A nanobody against a Lysinibacillus polyketide cyclase

The starting design was a 115-residue nanobody that sat against a polyketide cyclase from Lysinibacillus mainly through its CDR3 loop, which reached between a helix and neighboring loops of the target.

Target sequence: MSGKLPDIVKTITLNAPIEKVWDTVATAEKIASWFMPNDFQPIEGHEFTIQSPFGPSPCKVERVDAPHFLRFAWDEDGWFVTFELKEVGEQTEFTLTHGGWKEASHIIPKANAATEAIRTKMDGGWTMIIHHKLKEIAEA

Starting nanobody: QLQLVESGGGLVQAGGSMRLSCAASRNSFADGMGWHRQAPGKQRELVAKIDDGGTYYADSVKGRFTISRDNTKNTVYLQMNSLKVEDTAVYYCAAYWDLYGDWYWGQGTQVTVSS

Predicted starting complex, target first:
Amino acid sequence: MSGKLPDIVKTITLNAPIEKVWDTVATAEKIASWFMPNDFQPIEGHEFTIQSPFGPSPCKVERVDAPHFLRFAWDEDGWFVTFELKEVGEQTEFTLTHGGWKEASHIIPKANAATEAIRTKMDGGWTMIIHHKLKEIAEA
Amino acid sequence: QLQLVESGGGLVQAGGSMRLSCAASRNSFADGMGWHRQAPGKQRELVAKIDDGGTYYADSVKGRFTISRDNTKNTVYLQMNSLKVEDTAVYYCAAYWDLYGDWYWGQGTQVTVSS
């Protein structure tokens, strides 16, 4: 298949107010506890690093609309991640998007692996960390 | 690239002890680390692992092996006591990241237990 692979999209309803969820996903210490070690700041244009199993990943914050939206570029092969928060009664609907995937056979330089292989693993991995780490921290 | 570097293997007499070490490179923090082993003609099996939820040991090594982790050095250790000939295997250090959904393996170190 010659087309780019679709975005990974994960949505969960969290039993916490939007300001608590925002703190969980936009604070470096909290992000490190459910995602990976980092020096993120919620400031447009801020460059930061995620400490990944493939080495340091350069990132850049592209947009911040607190407490509803955050976007950052991840690595140098076109990836991006967004967090979108929406109030639903006293709860928060959190949607994570990981996009910028290329075609299935494209070799991701940092991982030295095919896009399809990495995306398949990370699709499951995003579900795991959102439902078993992020949820626990946000609702604590 | 992540590199897991095992050390401490070799030849030991039955009843003896040995300590394996594994250091992860590149300042990576794994969600869990562990040791697997593969004896000749057998499938690789999990021996011990350690993560934020605690430790796990295979039944065949309980009470004899102890896993520990030094997060300041990003290193995991396997203390192996009361070794048996059946413990002879290549021992692989492994690390796991939940987001990446897979084990990442070292090259392995041979442990040989002679009678």
């Amino acid at each position: 298949m010659s087309g780019k692979l679709p975005d990974i999209v994960k949505t969960i309803t969290l039993n916490a107010p939007i300001e608590k969820v925002w703190d969980t996903v936009a604070t470096a210490e909290k992000i490190a506890s459910w995602f990976m070690p980092n020096d993120f700041q919620p400031i447009e244009g801020h460059e930061f690093t995620i400490q990944s199993p493939f080495g340091p990943s350069p990132c850049k914050v592209e947009r911040v609309d607190a407490p509803h939206f955050l976007r950052f570029a991840w690595d140098e092969d076109g990836w991006f991640v967004t967090f979108e928060l929406k109030e639903v009664g006293e709860q928060t609907e959190f949607t994570l998007t990981h996009g910028g995937w290329k075609e299935a056979s494209h070799i991701i330089p940092k991982a030295n692996a095919a896009t399809e292989a990495i995306r398949t693993k990370m699709d499951g991995g995003w579900t795991m960390i959102i439902h078993h780490k992020l949820k626990e921290i946000a609702e604590a | 690239q992540l590199q897991l570097v095992e050390s401490g293997g070799g030849l030991v007499q039955a009843g003896g002890s040995m300590r394996l070490s594994c250091a992860a490179s590149r300042n990576s923090f794994a969600d869990g680390m562990g040791w697997h082993r593969q004896a000749p003609g057998k499938q690789r099996e999990l021996v011990a692992k350690i993560d934020d939820g605690g430790t796990y040991y295979a039944d065949s090594v309980k009470g004899r092996f102890t896993i520990s982790r030094d997060n300041t050095k990003n290193t995991v250790y396997l203390q192996m006591n009361s070794l048996k000939v059946e413990d002879t295997a290549v021992y692989y250090c492994a690390a796991y990241w939940d987001l990446y959904g897979d084990w990442y393996w070292g090259q392995g170190t041979q442990v040989t237990v002679s009678s």

Residues are numbered sequentially along each chain, not by an antibody scheme. All structures, and every verdict on whether a swap helped, hurt or preserved binding, were computed rather than measured.

At the center, the binder's L99 lay among target F35, M122, G125, W126 and I129, with Y100 alongside on a similarly nonpolar surface. Around the edge, binder D31 and D98 formed salt bridges with target K133, and D102 formed another with target K121. The binder's W97 and Y104 rested on the target loop carrying P53 and F54, while framework residue L2 touched P53 and shared a backbone hydrogen bond with it. This design was the first baseline, the best so far against which a mutant was compared.

The first mutant, Y104→L, replaced the CDR3 tyrosine that leaned on target F54. Upon this swap, the complex was predicted to form about as readily. The leucine found no lasting contact with the target, which suggests that the tyrosine's contact had been worth little. The baseline stayed unchanged.

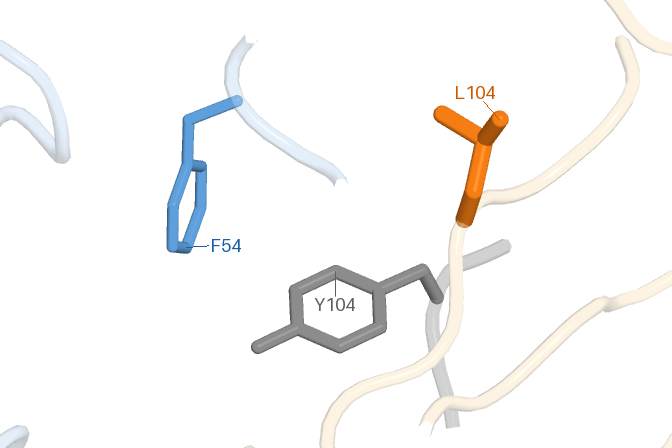
Y104→L beside target F54, with the old side chain in gray, the new one in orange and target residues in blue. Throughout, dashed lines are the polar contacts of just the one model drawn; the text counts only contacts that most of the models share.

D98→T changed the CDR3 aspartate that lay against target M128 and paired with K133. Taken on its own, it appeared roughly binding-neutral in the model and was not kept. Threonine touched target I129 instead, so either the salt bridge was dispensable or the new nonpolar contact made up for it.

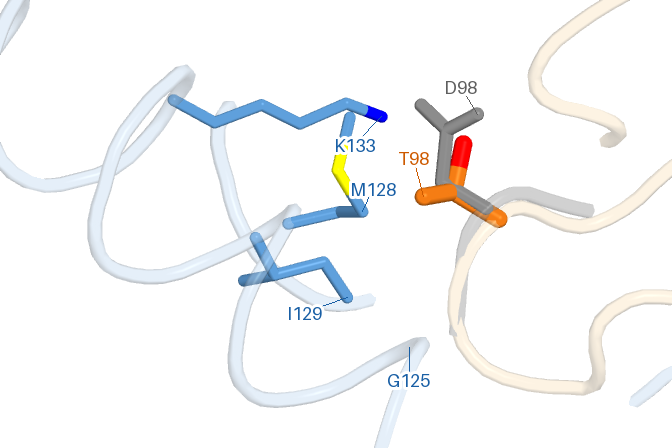
D98→T near target G125, M128, I129 and K133.

L99→Q put an amide in place of the leucine nestled among target F35, M122, W126 and I129. As a result, a great deal of predicted affinity was lost, and leucine stayed. The mutant could not be placed reliably on the target. Glutamine probably pays to shed its water in this greasy pocket without finding hydrogen bonds in return.

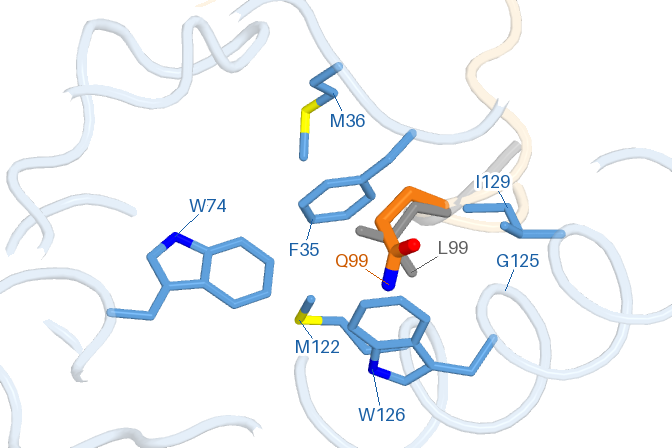
L99→Q among target F35, M36, W74, M122, G125, W126 and I129.

D98→N removed the charge from the aspartate at target M128 and K133 while preserving its shape. With this swap in the binder, predicted affinity roughly held, and the baseline stood. Asparagine lay against target M128 and I129. Binder D31 also lost its salt bridge to K133 while binder D52 gained one, hinting that this lysine could accept different acidic partners.

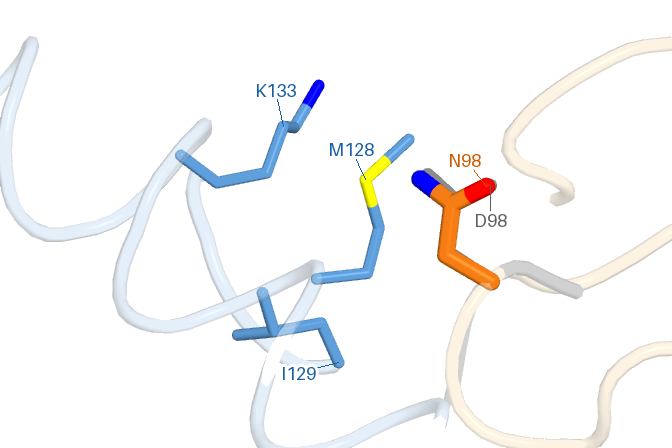
D98→N beside target M128, I129 and K133.

F29→M exchanged the CDR1 ring resting on target P37 for a flexible side chain. Our model estimated that this left binding essentially unchanged, and it was not adopted. Methionine made no persistent contact, and binder Y100 came away from target M36. Neither lost contact seemed critical in this design.

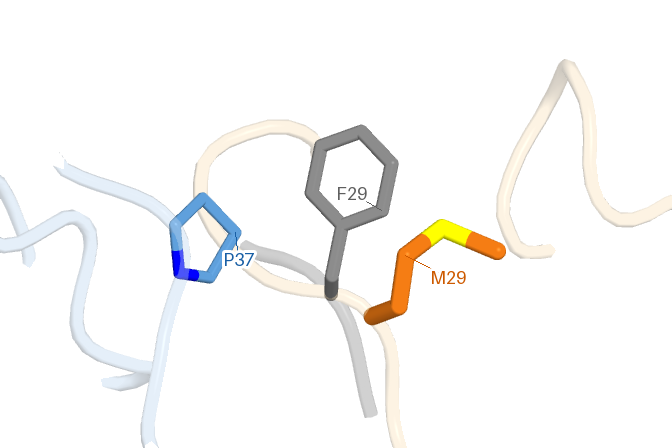
F29→M next to target P37.

D31→Y replaced the CDR1 aspartate that paired with target K133. Upon this swap, the modelled complex formed far less readily, and D31 was retained. No dependable binding geometry emerged. The lost charge may have mattered, but the same bridge had vanished harmlessly with D98→N, so the bulk of tyrosine may also have been hard to accommodate.

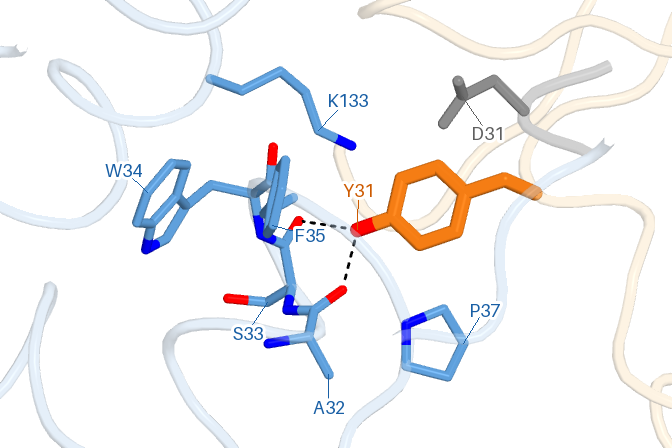
D31→Y with target A32, S33, W34, F35, P37 and K133.

Y104→F took the hydroxyl off the ring lying on target F54. By itself, the swap appeared to favor binding in the prediction, and it entered the baseline. Phenylalanine touched both P53 and F54, and binder W97 now reached target M36. Since leucine had brought no gain here, the likely advantage was a flat ring free of a polar tip, able to settle against the nonpolar loop.

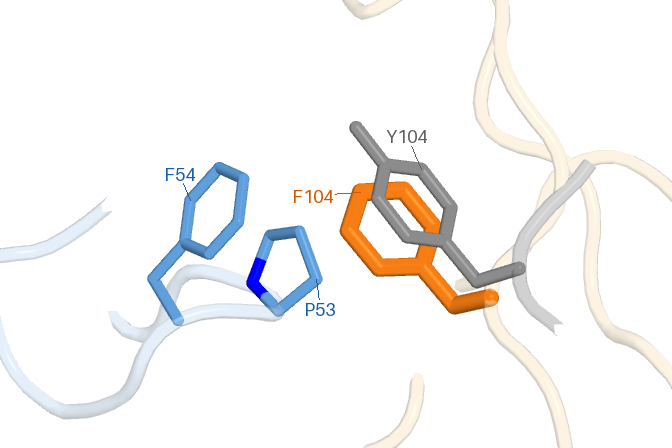
Y104→F against target P53 and F54.

Y100→T + D102→G + F104→Y altered the tyrosine spanning target M36, P53, F54 and M122, the aspartate paired with K121, and the new phenylalanine on P53 and F54. As a result, predicted affinity dropped steeply, and the mutant was discarded. It had no well-defined position on the target. I suspect that small threonine could not fill the space left by Y100, though the combined swaps prevent assigning blame.

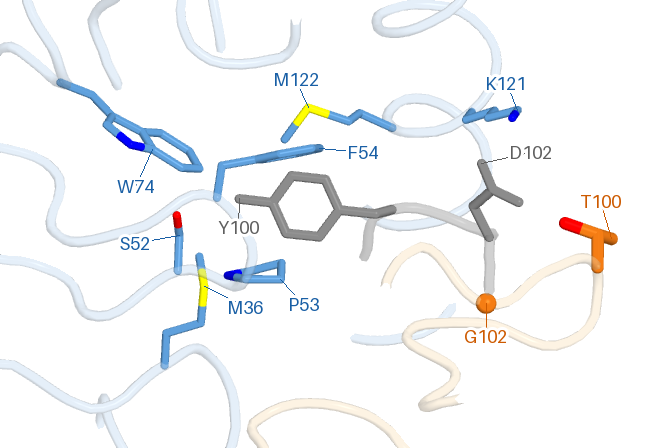
Y100→T and D102→G laid onto the earlier design's pose, near target M36, P53, F54, K121 and M122.

W97→L + D98→H + F104→Y changed the tryptophan on target M36 and P53, the aspartate at M128 and K133, and the ring on P53 and F54. When these went into the binder, predicted affinity fell, so the baseline remained. L97 kept only P53, H98 only M128 and Y104 only F54, although binder F29 picked up target M36. Undoing the favorable swap at 104 could account for the decline, leaving the cost of the other two uncertain.

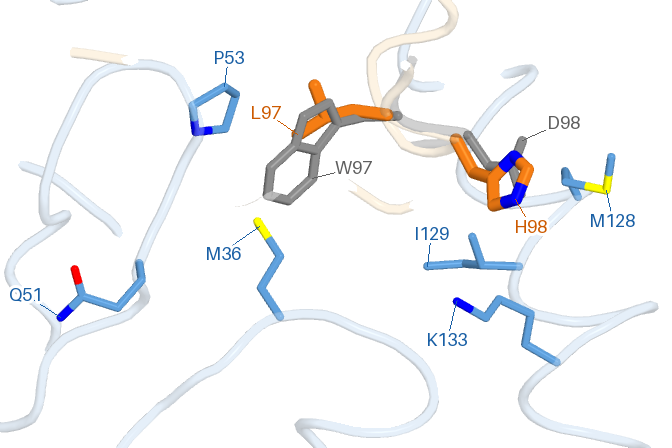
W97→L and D98→H with target M36, Q51, P53, M128, I129 and K133.

G101→Q added a side chain to a CDR3 glycine that only grazed target K121. Our model estimated that this boosted binding, and Q101 joined F104 in the baseline. The glutamine lay along the target helix, against K121, G124 and G125. Glycines leave a helix surface open, and the long side chain plausibly covered that vacant patch.

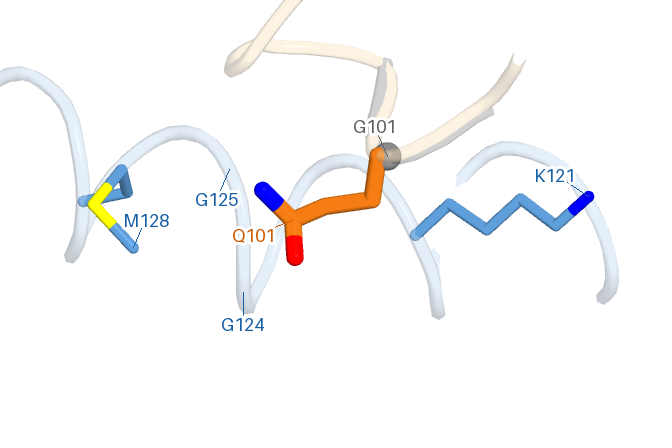
G101→Q beside target K121, G124, G125 and M128.

W97→P + D98→E + F104→Y replaced the tryptophan, now touching only target P53, along with the aspartate at M128 and K133 and the phenylalanine on P53 and F54. Upon these swaps, the complex was predicted to form much less readily, and none was kept. There was no trustworthy structure to read contacts from. Proline restricts the backbone and may have distorted CDR3, but its effect was not isolated.

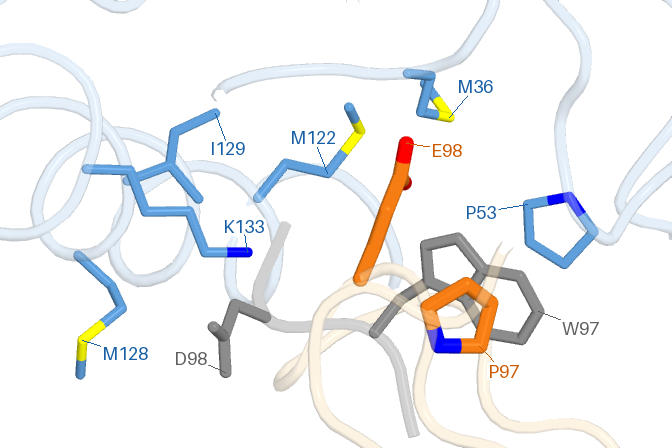
W97→P and D98→E laid onto the earlier design's pose, near target M36, P53, M122, M128, I129 and K133.

F29→G + W97→Y + L99→I changed the rings on target P37 and P53, respectively, and the central leucine, which in this baseline touched F35, M122 and W126. Taken together, they appeared to favor binding in the model, and all three were carried forward. I99 kept the leucine's partners and added target M36 and I129, Y97 touched M36 and P53, and G29 merely brushed F35 and P37. Elsewhere, binder Q1 met target F54, and binder D98 gained I129 while losing its bridge to K133. Isoleucine's branching may have fitted the pocket better, with smaller residues at 29 and 97 making room, but the credit belongs to the set.

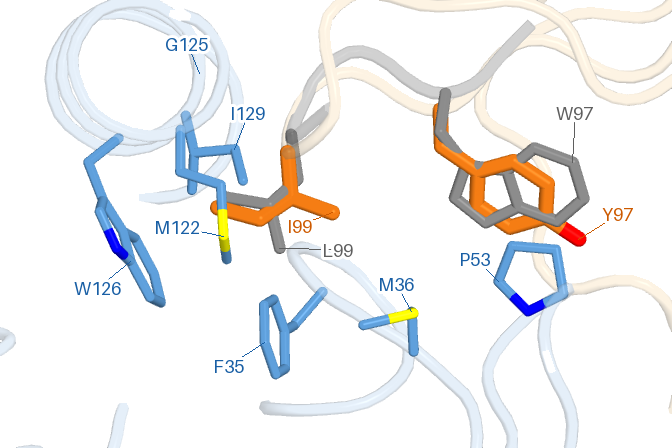
L99→I and W97→Y among target F35, M36, P53, M122, W126 and I129.

G29→Y + A30→F + Y97→F altered the glycine skimming target F35 and P37, a CDR1 alanine with no stable contact, and the tyrosine on M36 and P53. As a result, predicted affinity was lost, and the baseline was kept. Y29 hydrogen-bonded to the backbone of target F35 and lay on M36 and P37, and binder D98 regained K133. However, F30 found no steady partner, and both F97 and Y100 were out of contact with M36. Extra bulk in CDR1 may have improved the rim at the expense of the center, or the hydroxyl at 97 may have mattered.

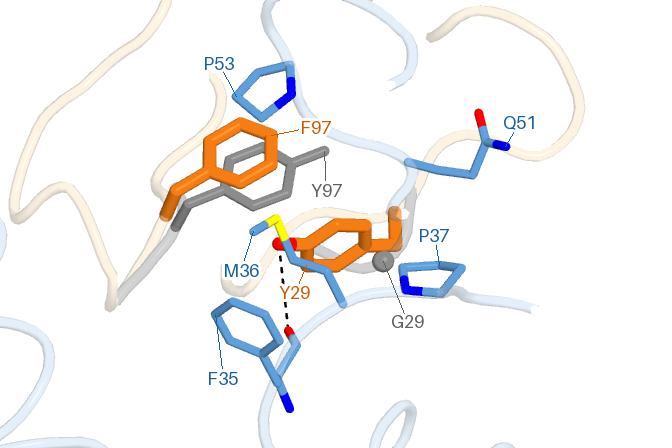
G29→Y and Y97→F with target F35, M36, P37, Q51 and P53.

D102→Q neutralized the CDR3 aspartate paired with target K121. With glutamine in the binder, predicted affinity held about level, and D102 stayed. The new residue made only glancing contact with target F54 and K121. The salt bridge apparently contributed little, as is common where water competes for both charges.

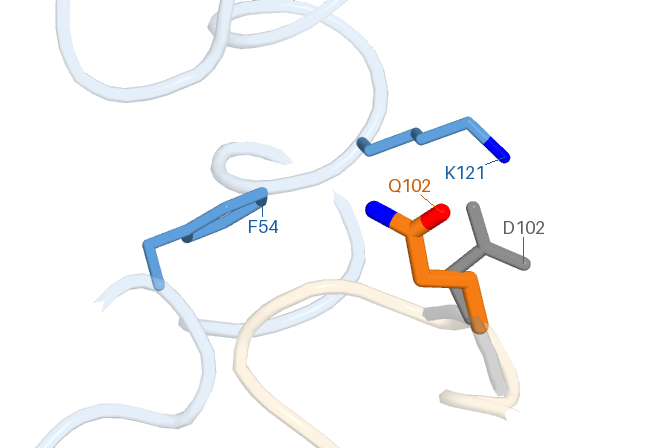
D102→Q near target F54 and K121.

S28→T added a methyl group to a CDR1 serine that scarcely reached target P37. Our model estimated no appreciable change in binding, and serine was retained. Threonine stayed just as marginal, probably too far out for the methyl to matter.

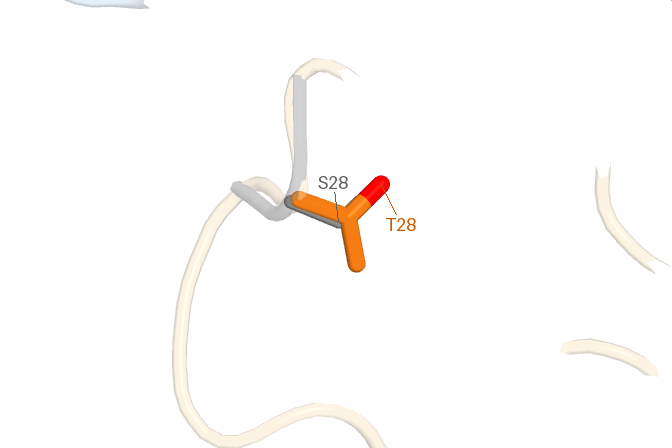
S28→T, with no target residue close enough to be drawn.

The best design overall therefore carried F29→G + W97→Y + L99→I + G101→Q + Y104→F. It was predicted to bind far better than the starting nanobody, and its interface was modelled with confidence.

Final nanobody: QLQLVESGGGLVQAGGSMRLSCAASRNSGADGMGWHRQAPGKQRELVAKIDDGGTYYADSVKGRFTISRDNTKNTVYLQMNSLKVEDTAVYYCAAYYDIYQDWFWGQGTQVTVSS

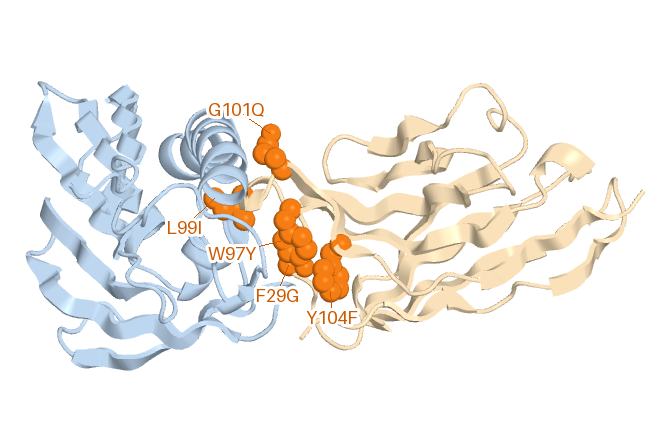
The whole final complex, with the target in pale blue, the binder in pale orange and the side chains that differ from the start as orange spheres.

For this target, the predictions favor a largely nonpolar interface carried by CDR3. Binder position 99 wants a branched hydrophobic residue for the pocket formed by target F35, M36, M122, W126 and I129. In the best design, tyrosines at 97 and 100 flanked it over target M36 and P53, with glycine at 29 in CDR1, although those choices were tested only in combinations. The clearest individual preferences are glutamine at 101, covering target G124 and G125, and phenylalanine at 104, against the P53 loop. Aspartate at 31, facing target K133, is worth keeping, whereas the salt bridges from 98 and 102 appear negotiable. The predictions argue against a polar residue at 99 or a bulky ring at 31 and, less directly, against proline at 97, a small residue at 100 or added aromatic rings at both 29 and 30.